# Exploring an antibody interface with a STAS domain-containing protein

The target is a STAS domain-containing protein from Geodermatophilus: MSTRVMPRRRVEDRCRPLLLSIDLQTGRITAAGELDRAVAHRLSDALDALALTGHRTWTVDTSGITFCDAEGLRVLAAGEALADSRGCTLQLVGPAPFTARLLRVVGMGHLLDGPAARPTGRPVPLGVT

The starting antibody Fv, numbered sequentially along each chain, is: VH: QVQLQESGPGLVKPSETLSLTCTVSGFSVSSNFWHWVRQAPGKGLEWLGVIYGRFYTKYNTPFTSRLTISVDTSKNQFSLKLSSVTAADTAVYYCARQQSGVLDHWGQGTLVTVSS VL: EIVLTQSPDFQSVTPKEKVTITCRASQSVSTSLHWYQQKPDQSPKLLIKHASTLESGIPSRFSGSGSGTDFTLTINSLEAEDAATYYCQQHYSLIWTFGQGTKLEIK

The two are predicted to dock like this:
């Protein structure tokens, strides 16, 4: 009874929905799972929500990301464009080694740097601790 | 230092495809947002679109059916193709680099004339 | 589409005068508005970024102000080399737009 329905469901379960947590107080998204064309819109929606908050740095914790395809990369690029349009900076933190290598190969390695380290960053006000 | 140089035919026949290339030096074409902007004679600046790597493009609304922007990482170039051109597409075409939401480096511009 | 409307379209000005150019956005662009200068037969050159930040190498007689929908470029004590067309540009939308331009002539 147990197995005849499960193979397709289990393949779909292996491609689980992206799990997102949004902290609007800190401007932080925590992402876990596979960032692919089936679910990339959810990260896009979360970044759109951050755009309404006025945070200058948008942080996506990618430590739980286990896979990222071309549509996932497109959402990250669109997120950088959106952050820039608001005078803000998109930062990715905690990537697994494969994710970090992927980002560097496709020219997005700068998203792993802090805002002050980027050539595109806004001047940091003096006296900020 | 970043330098940008437009190249391509200066004369294109109506209904054909306008094709331009921007050669980037001093910076990787893969690592930034790159733009095309045009200016018809005696007119203002018109934003055409942007590319970031091979994964992200955005086109100005009137051009979505005719415009393609692409990148060639092996030559460190990005390109514009505008199909089905008319005399209204006669303009100086600029490529430009985005930095922090601004276009801080521009090519010299190349005039493309659409004429029978 | 965010429309940027500049005023005036054209102005003939005397050297050393103060010049003010305005840019009005059809909806708020926050501080994501920038100013470019284009001299005849040249590529545009960035002057002011993010409404009020002077680009490196631009003379201090240029300044910018505003946020939201109303923005101003000011040239204190105009110089002859400032004869050019000036454009505002917004990047708040992912569809970028320029203002129609303001041409300054020296007389």

Every structure described here, and every gain or loss in binding, is a computational estimate rather than a measurement.

## Step 1: heavy G101N and light H91R

Does heavy G101N with light H91R improve recognition of the target? No, predicted recognition is far worse than for the starting design.

Heavy G101 hydrogen-bonds through its backbone to target D84, while light H91 bonds to that residue's backbone and rests against target S85. Enlarging both may crowd this spot, but the variant has no reliable modelled position to confirm that.

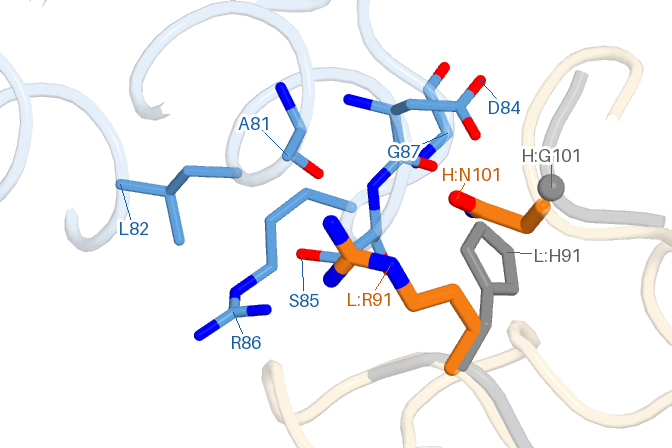
Light H91R and heavy G101N are overlaid on the earlier pose near target D84 and S85, with old side chains gray, new ones orange and target residues blue. In every panel, a dashed line is a polar contact in that particular model; the text counts only contacts that most of the models share.

## Step 2: heavy Y52V/S100R and light Y92K

Would you expect heavy Y52V/S100R with light Y92K to improve, impair or maintain binding? It is predicted to impair binding severely relative to the start.

Heavy Y52 lies against target A77, E80, M108 and H110, hydrogen-bonding to E80 and H110. Valine has neither its reach nor its hydroxyl. Heavy S100 only grazes the target, while light Y92 leans on target R86, which might repel a lysine. The variant cannot be placed confidently, so these remain possible causes.

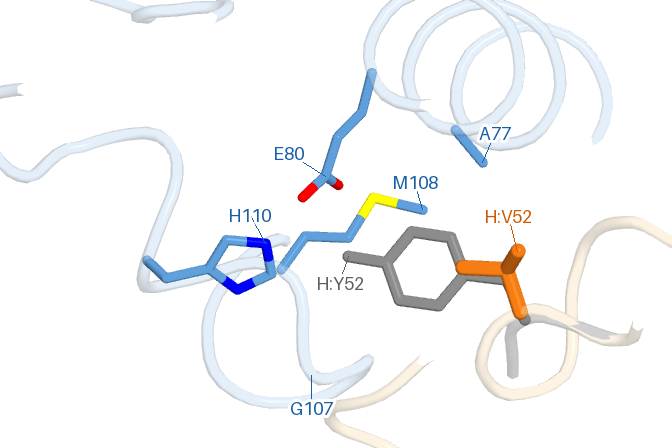
Heavy Y52V is overlaid on the earlier pose beside target A77, E80, M108 and H110.

## Step 3: light H91Q/L94W

Is binding tighter or looser after light H91Q/L94W? It is predicted to be much looser than at the start.

Light H91 contacts target D84 and S85, and light L94 sits against target A81. Tryptophan may be too bulky so close to the helix, though glutamine could also be responsible. No dependable pose emerges to separate the two.

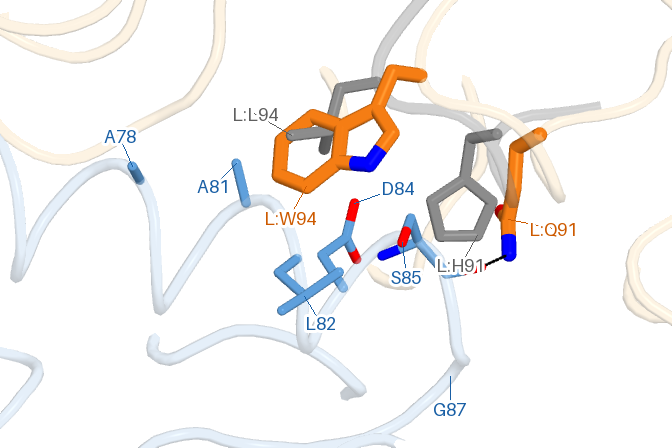
Light H91Q/L94W is shown with target A81, L82, D84 and S85.

## Step 4: light Y92F/L94F

Does the light Y92F/L94F variant outperform the starting design? No, it is predicted to bind far less well, and the start remains the best design so far.

Light Y92 hydrogen-bonds to target S85 and R86 through its backbone, which phenylalanine could in principle still do. That casts some suspicion on the ring replacing light L94 beside target A81, but the new contacts are too uncertain to read.

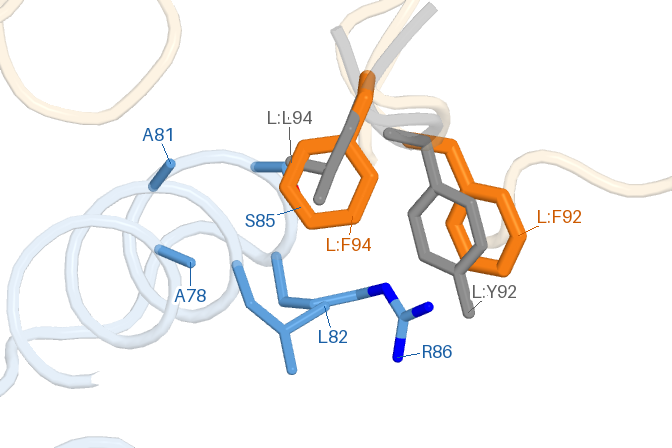
Light Y92F/L94F appears alongside target A81, S85 and R86.

## Step 5: heavy F33H/R54M

Does heavy F33H/R54M confer better recognition of the target? Yes, predicted recognition improves, and both substitutions are carried forward.

Heavy F33 rests on target E80 and A81, whereas histidine offers a polar ring that hydrogen-bonds to E80. Heavy R54 has no stable contact, whereas methionine meets the hydrophobic target V106. Both pairings make chemical sense, and either could supply the gain.

The antibody also shifts. Heavy Y52 gives up its hydrogen bond to target E80 and its packing against A77 and M108, settling against A81 and D84 and hydrogen-bonding to D84.

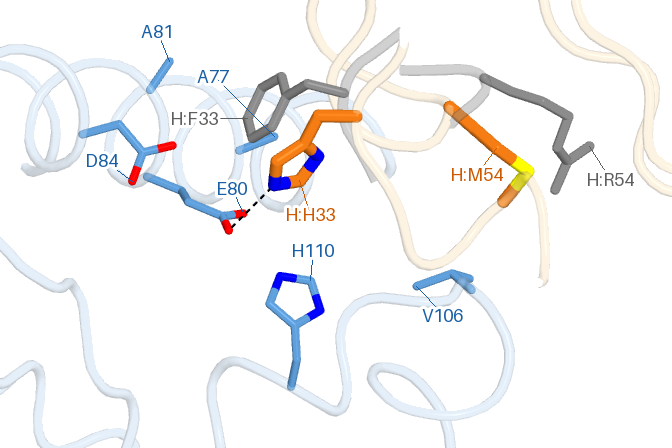
Heavy F33H/R54M is shown with target E80, A81, D84 and V106.

## Step 6: heavy G101N and light T31N/Y92F

Will heavy G101N with light T31N/Y92F improve, impair or maintain binding? Predicted binding improves, and all three join the best design so far.

In the shifted pose, heavy G101 no longer holds the target, and asparagine reaches across to rest against target D84. Light position 31 makes no lasting contact either way. Light Y92 brushes target S85 and R86, and phenylalanine brushes only S85.

The added packing is a plausible cause, though it is not isolated. Heavy G101N and light Y92F both appeared in unfavorable variants earlier, so a combination's result need not apply to each member.

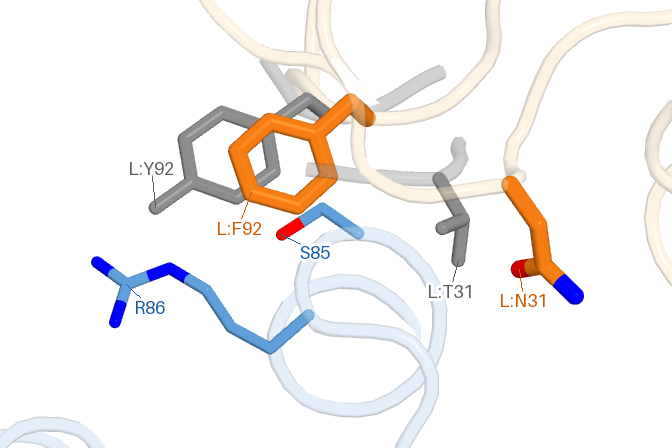
Light T31N/Y92F is drawn with target S85 and R86.

## Step 7: heavy G53H and light H91R

Tighter or looser after heavy G53H with light H91R? Much looser, by prediction, than the best design so far.

Where heavy G53 has no regular partner, histidine hydrogen-bonds to target E80 and the G107 backbone and touches M108. Light R91 turns a glancing contact into a hydrogen bond to the target D84 backbone. Light L94 loses its contact with target S85, but that hardly explains so large a drop. Extra hydrogen bonds do not guarantee a better design.

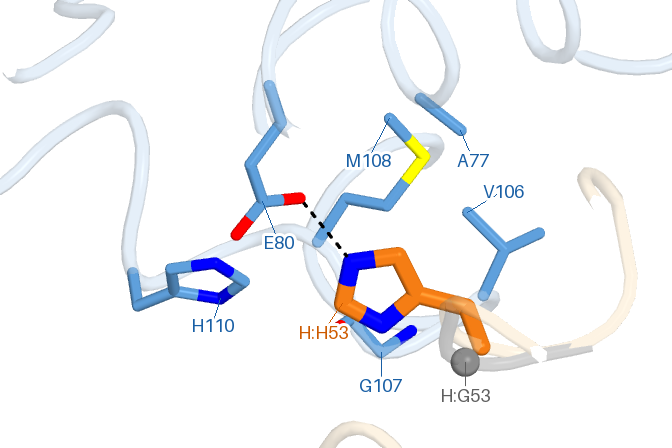
Heavy G53H is shown near target E80, G107 and M108, with the old binder overlaid on the new pose.

## Step 8: heavy Q98M and light S30E

Is it fair to say that heavy Q98M with light S30E outperforms the best design so far? Yes, it is predicted to bind better, and both substitutions are kept.

Light S30 has no consistent contact, but glutamate forms a salt bridge with R56 in a target loop. Heavy Q98 hydrogen-bonds to target D84, and methionine gives that up without finding a new partner. The charge pairing may outweigh the lost bond, or methionine may help within the antibody itself.

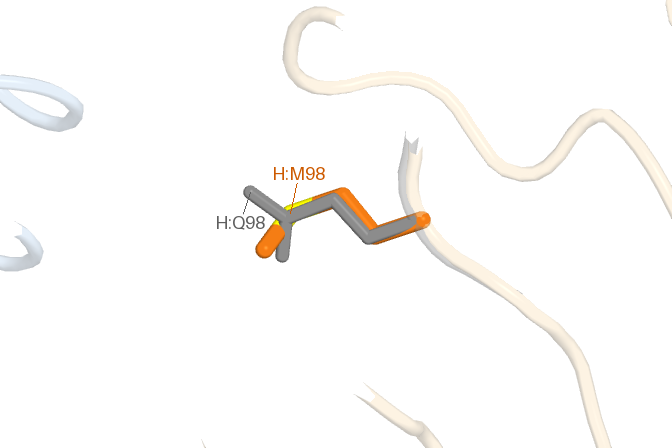
Heavy Q98M is shown with the old binder overlaid on the new pose and no target residue near enough to draw.

## Step 9: heavy F27I/F55P

Does heavy F27I/F55P improve recognition? No, computed recognition falls far below that of the best design so far.

Heavy F55 covers target L73, R74, V106 and M108, a largely hydrophobic patch. Proline cannot span the same surface and may distort the loop. Heavy F27 makes no sustained target contact but could support the loop structure. The variant finds no convincing pose, leaving each substitution's share unknown.

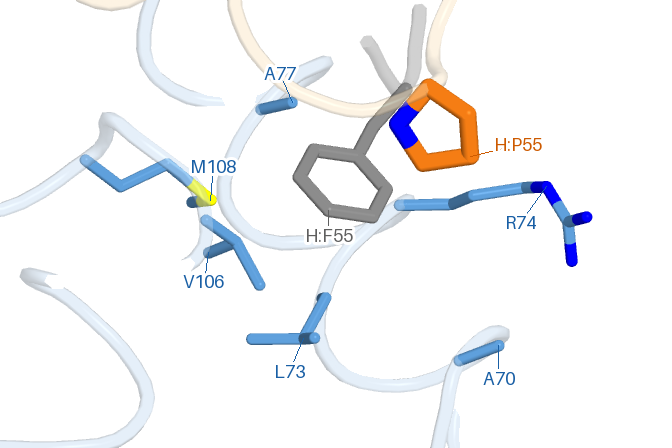
Heavy F55P appears with target L73, R74, V106 and M108.

## Step 10: heavy H33F/L103K and light L94D

Should heavy H33F/L103K with light L94D improve, impair or maintain binding? It is expected to impair binding greatly, so none is kept.

Phenylalanine cannot make the hydrogen bond from heavy H33 to target E80. Aspartate puts a charge where light L94 meets target A81 and S85, on a helix that already carries acidic E80 and D84. Heavy L103 has no firm target contact, though lysine might disturb the antibody's own packing. Without a trustworthy pose, the cause stays open.

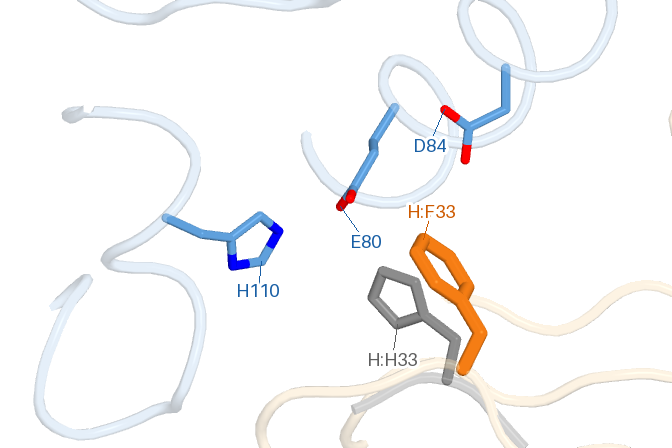
Heavy H33F is overlaid on the earlier pose near target E80, D84 and H110.

## Step 11: heavy Y52A/F55P

Does heavy Y52A/F55P tighten or loosen binding? It is expected to loosen it sharply compared with the best design so far.

Two aromatic rings disappear: heavy Y52 from target E80, A81 and D84, and heavy F55 from the hydrophobic patch. No clear binding arrangement remains. Together with steps 2 and 9, this suggests that both rings matter, although neither is changed alone.

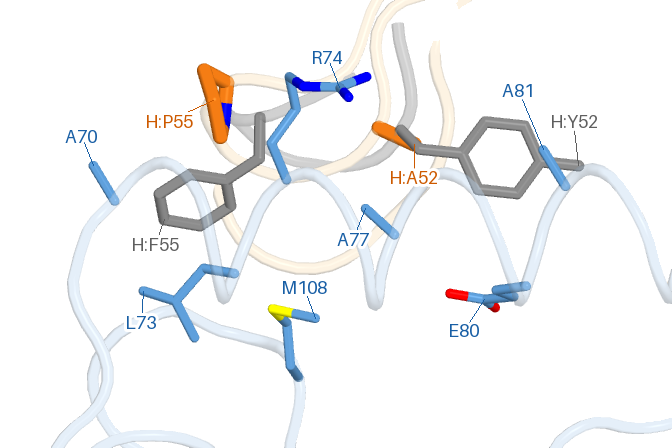
Heavy Y52A/F55P is overlaid on the earlier pose beside target L73, R74, E80, A81 and M108.

## Step 12: light N31S/L94F

Does light N31S/L94F outperform the best design so far? No, it underperforms in predicted binding.

Neither residue at light position 31 engages the target steadily. Light L94 touches both target A81 and S85, while phenylalanine keeps only S85 and the pose shifts. Leucine's branched shape may fit this stretch of helix better than a flat ring, consistent with steps 3 and 4.

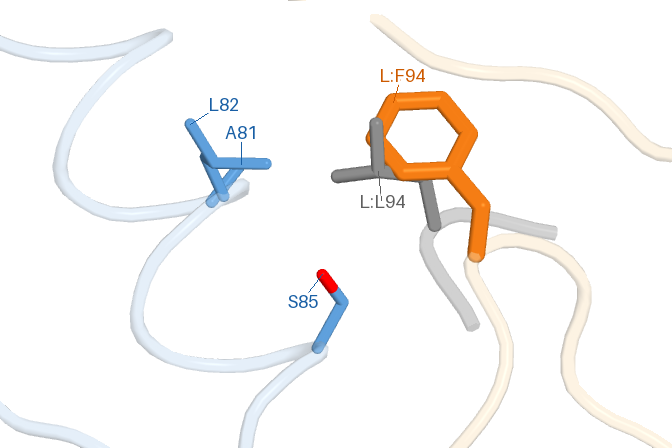
Light L94F is shown with target A81, L82 and S85.

## Step 13: heavy S31R and light H91N

Is the target recognized better with heavy S31R and light H91N? No, modelled recognition is much worse, and both are set aside.

Heavy S31 skims target G107, a contact that arginine loses. Light H91 lightly touches target D84 and S85, and asparagine grazes only S85. These changes look minor, but the pose shifts and heavy F55 loses target M108. Substitutions at the rim may therefore unsettle packing elsewhere.

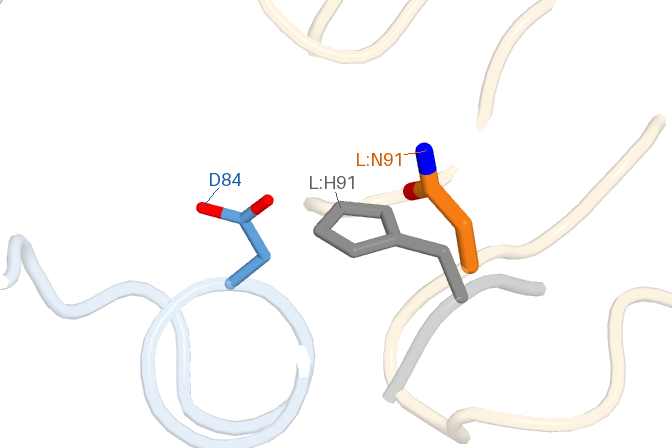
Light H91N is drawn beside target D84.

## Step 14: heavy M54V/Y56S and light S56W

Do you expect heavy M54V/Y56S with light S56W to improve, impair or maintain binding? Computed binding is badly impaired compared with the best design so far.

Heavy M54 reaches target V106, and heavy Y56 lies across target A77, A78 and A81. These alanines offer a flat surface suited to a ring. Shorter side chains may leave both areas uncovered, while light S56 has no stable contact to lose. The variant's placement is too uncertain to check this.

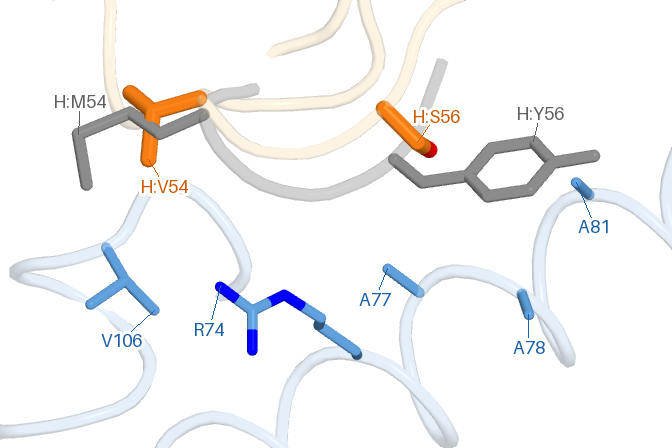
Heavy M54V/Y56S appears with target A77, A78, A81 and V106.

## Step 15: heavy S31Y/N101Y

Tighter or looser binding after heavy S31Y/N101Y? Far looser in the prediction, so neither is retained.

The antibody adopts a different pose. Heavy position 31 leaves target G107 to contact R37 and form a backbone hydrogen bond with A70. Heavy position 101 leaves target D84 for T66, F67 and F98, hydrogen-bonding to T99 and the C68 backbone. The tyrosines may not fit the earlier arrangement, and their new contacts apparently do not compensate.

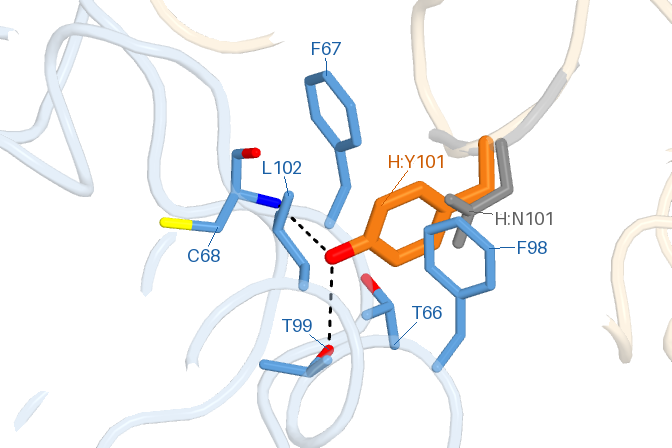
Heavy N101Y is shown among target T66, F67, C68, F98 and T99, with the old binder overlaid on the new pose.

## Step 16: heavy G53H and light L94P

Can we say that heavy G53H with light L94P outperforms the best design so far? No, its predicted binding is far weaker, and neither is carried forward.

Proline could bend the loop that holds light L94 against target A81 and S85. Heavy G53 has no lasting contact, but histidine there also accompanies the drop in step 7, so glycine's size or flexibility may matter. No reliable pose is available to test either idea.

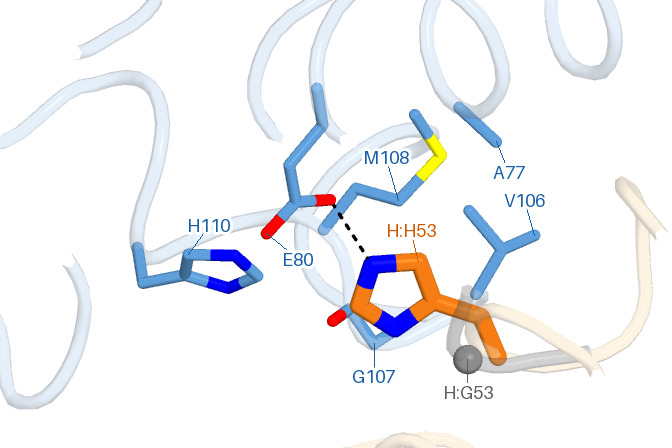
Heavy G53H is drawn with target E80, G107, M108 and H110.

## The resulting design

The overall best is the design from step 8, carrying heavy F33H/R54M/Q98M/G101N and light S30E/T31N/Y92F. It is predicted to bind far better than the start, with moderate confidence in its modelled interface.

Its sequence is: VH: QVQLQESGPGLVKPSETLSLTCTVSGFSVSSNHWHWVRQAPGKGLEWLGVIYGMFYTKYNTPFTSRLTISVDTSKNQFSLKLSSVTAADTAVYYCARMQSNVLDHWGQGTLVTVSS VL: EIVLTQSPDFQSVTPKEKVTITCRASQSVENSLHWYQQKPDQSPKLLIKHASTLESGIPSRFSGSGSGTDFTLTINSLEAEDAATYYCQQHFSLIWTFGQGTKLEIK

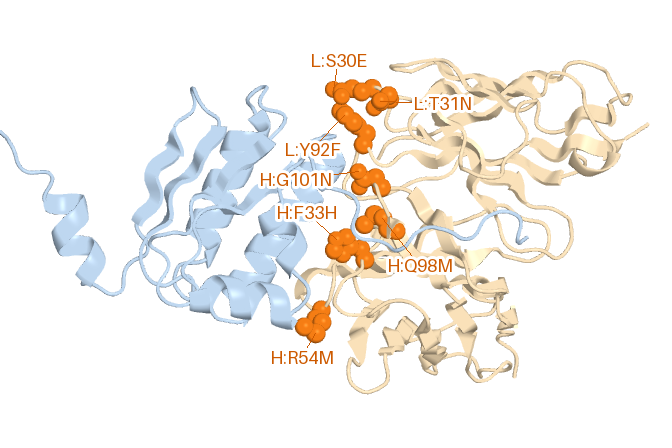
The whole final complex shows the target in pale blue, the binder in pale orange and the side chains that differ from the start as orange spheres.

## What this target wants from a binder

The predictions favor aromatic and hydrophobic coverage from the second heavy-chain binding loop. Heavy F55 covers target L73, R74, V106 and M108, heavy M54 adds a flexible contact with V106, and heavy Y56 spans target A77, A78 and A81.

Around acidic target E80 and D84, they favor polar side chains: heavy H33 hydrogen-bonds to E80, heavy Y52 hydrogen-bonds to D84 while lying along the helix, and heavy N101 rests against D84. They also favor acidic light E30 opposite target R56, and aliphatic light L94 against target A81 and S85. Because substitutions come in groups, these individual roles are inferred.

The predictions disfavor combinations that strip the rings from heavy 52, 55 or 56, put histidine at heavy 53, enlarge heavy S31, replace light H91, or put an aromatic residue, aspartate or proline at light 94. Judge any new contact together with what happens to the pose and to the packing already in place.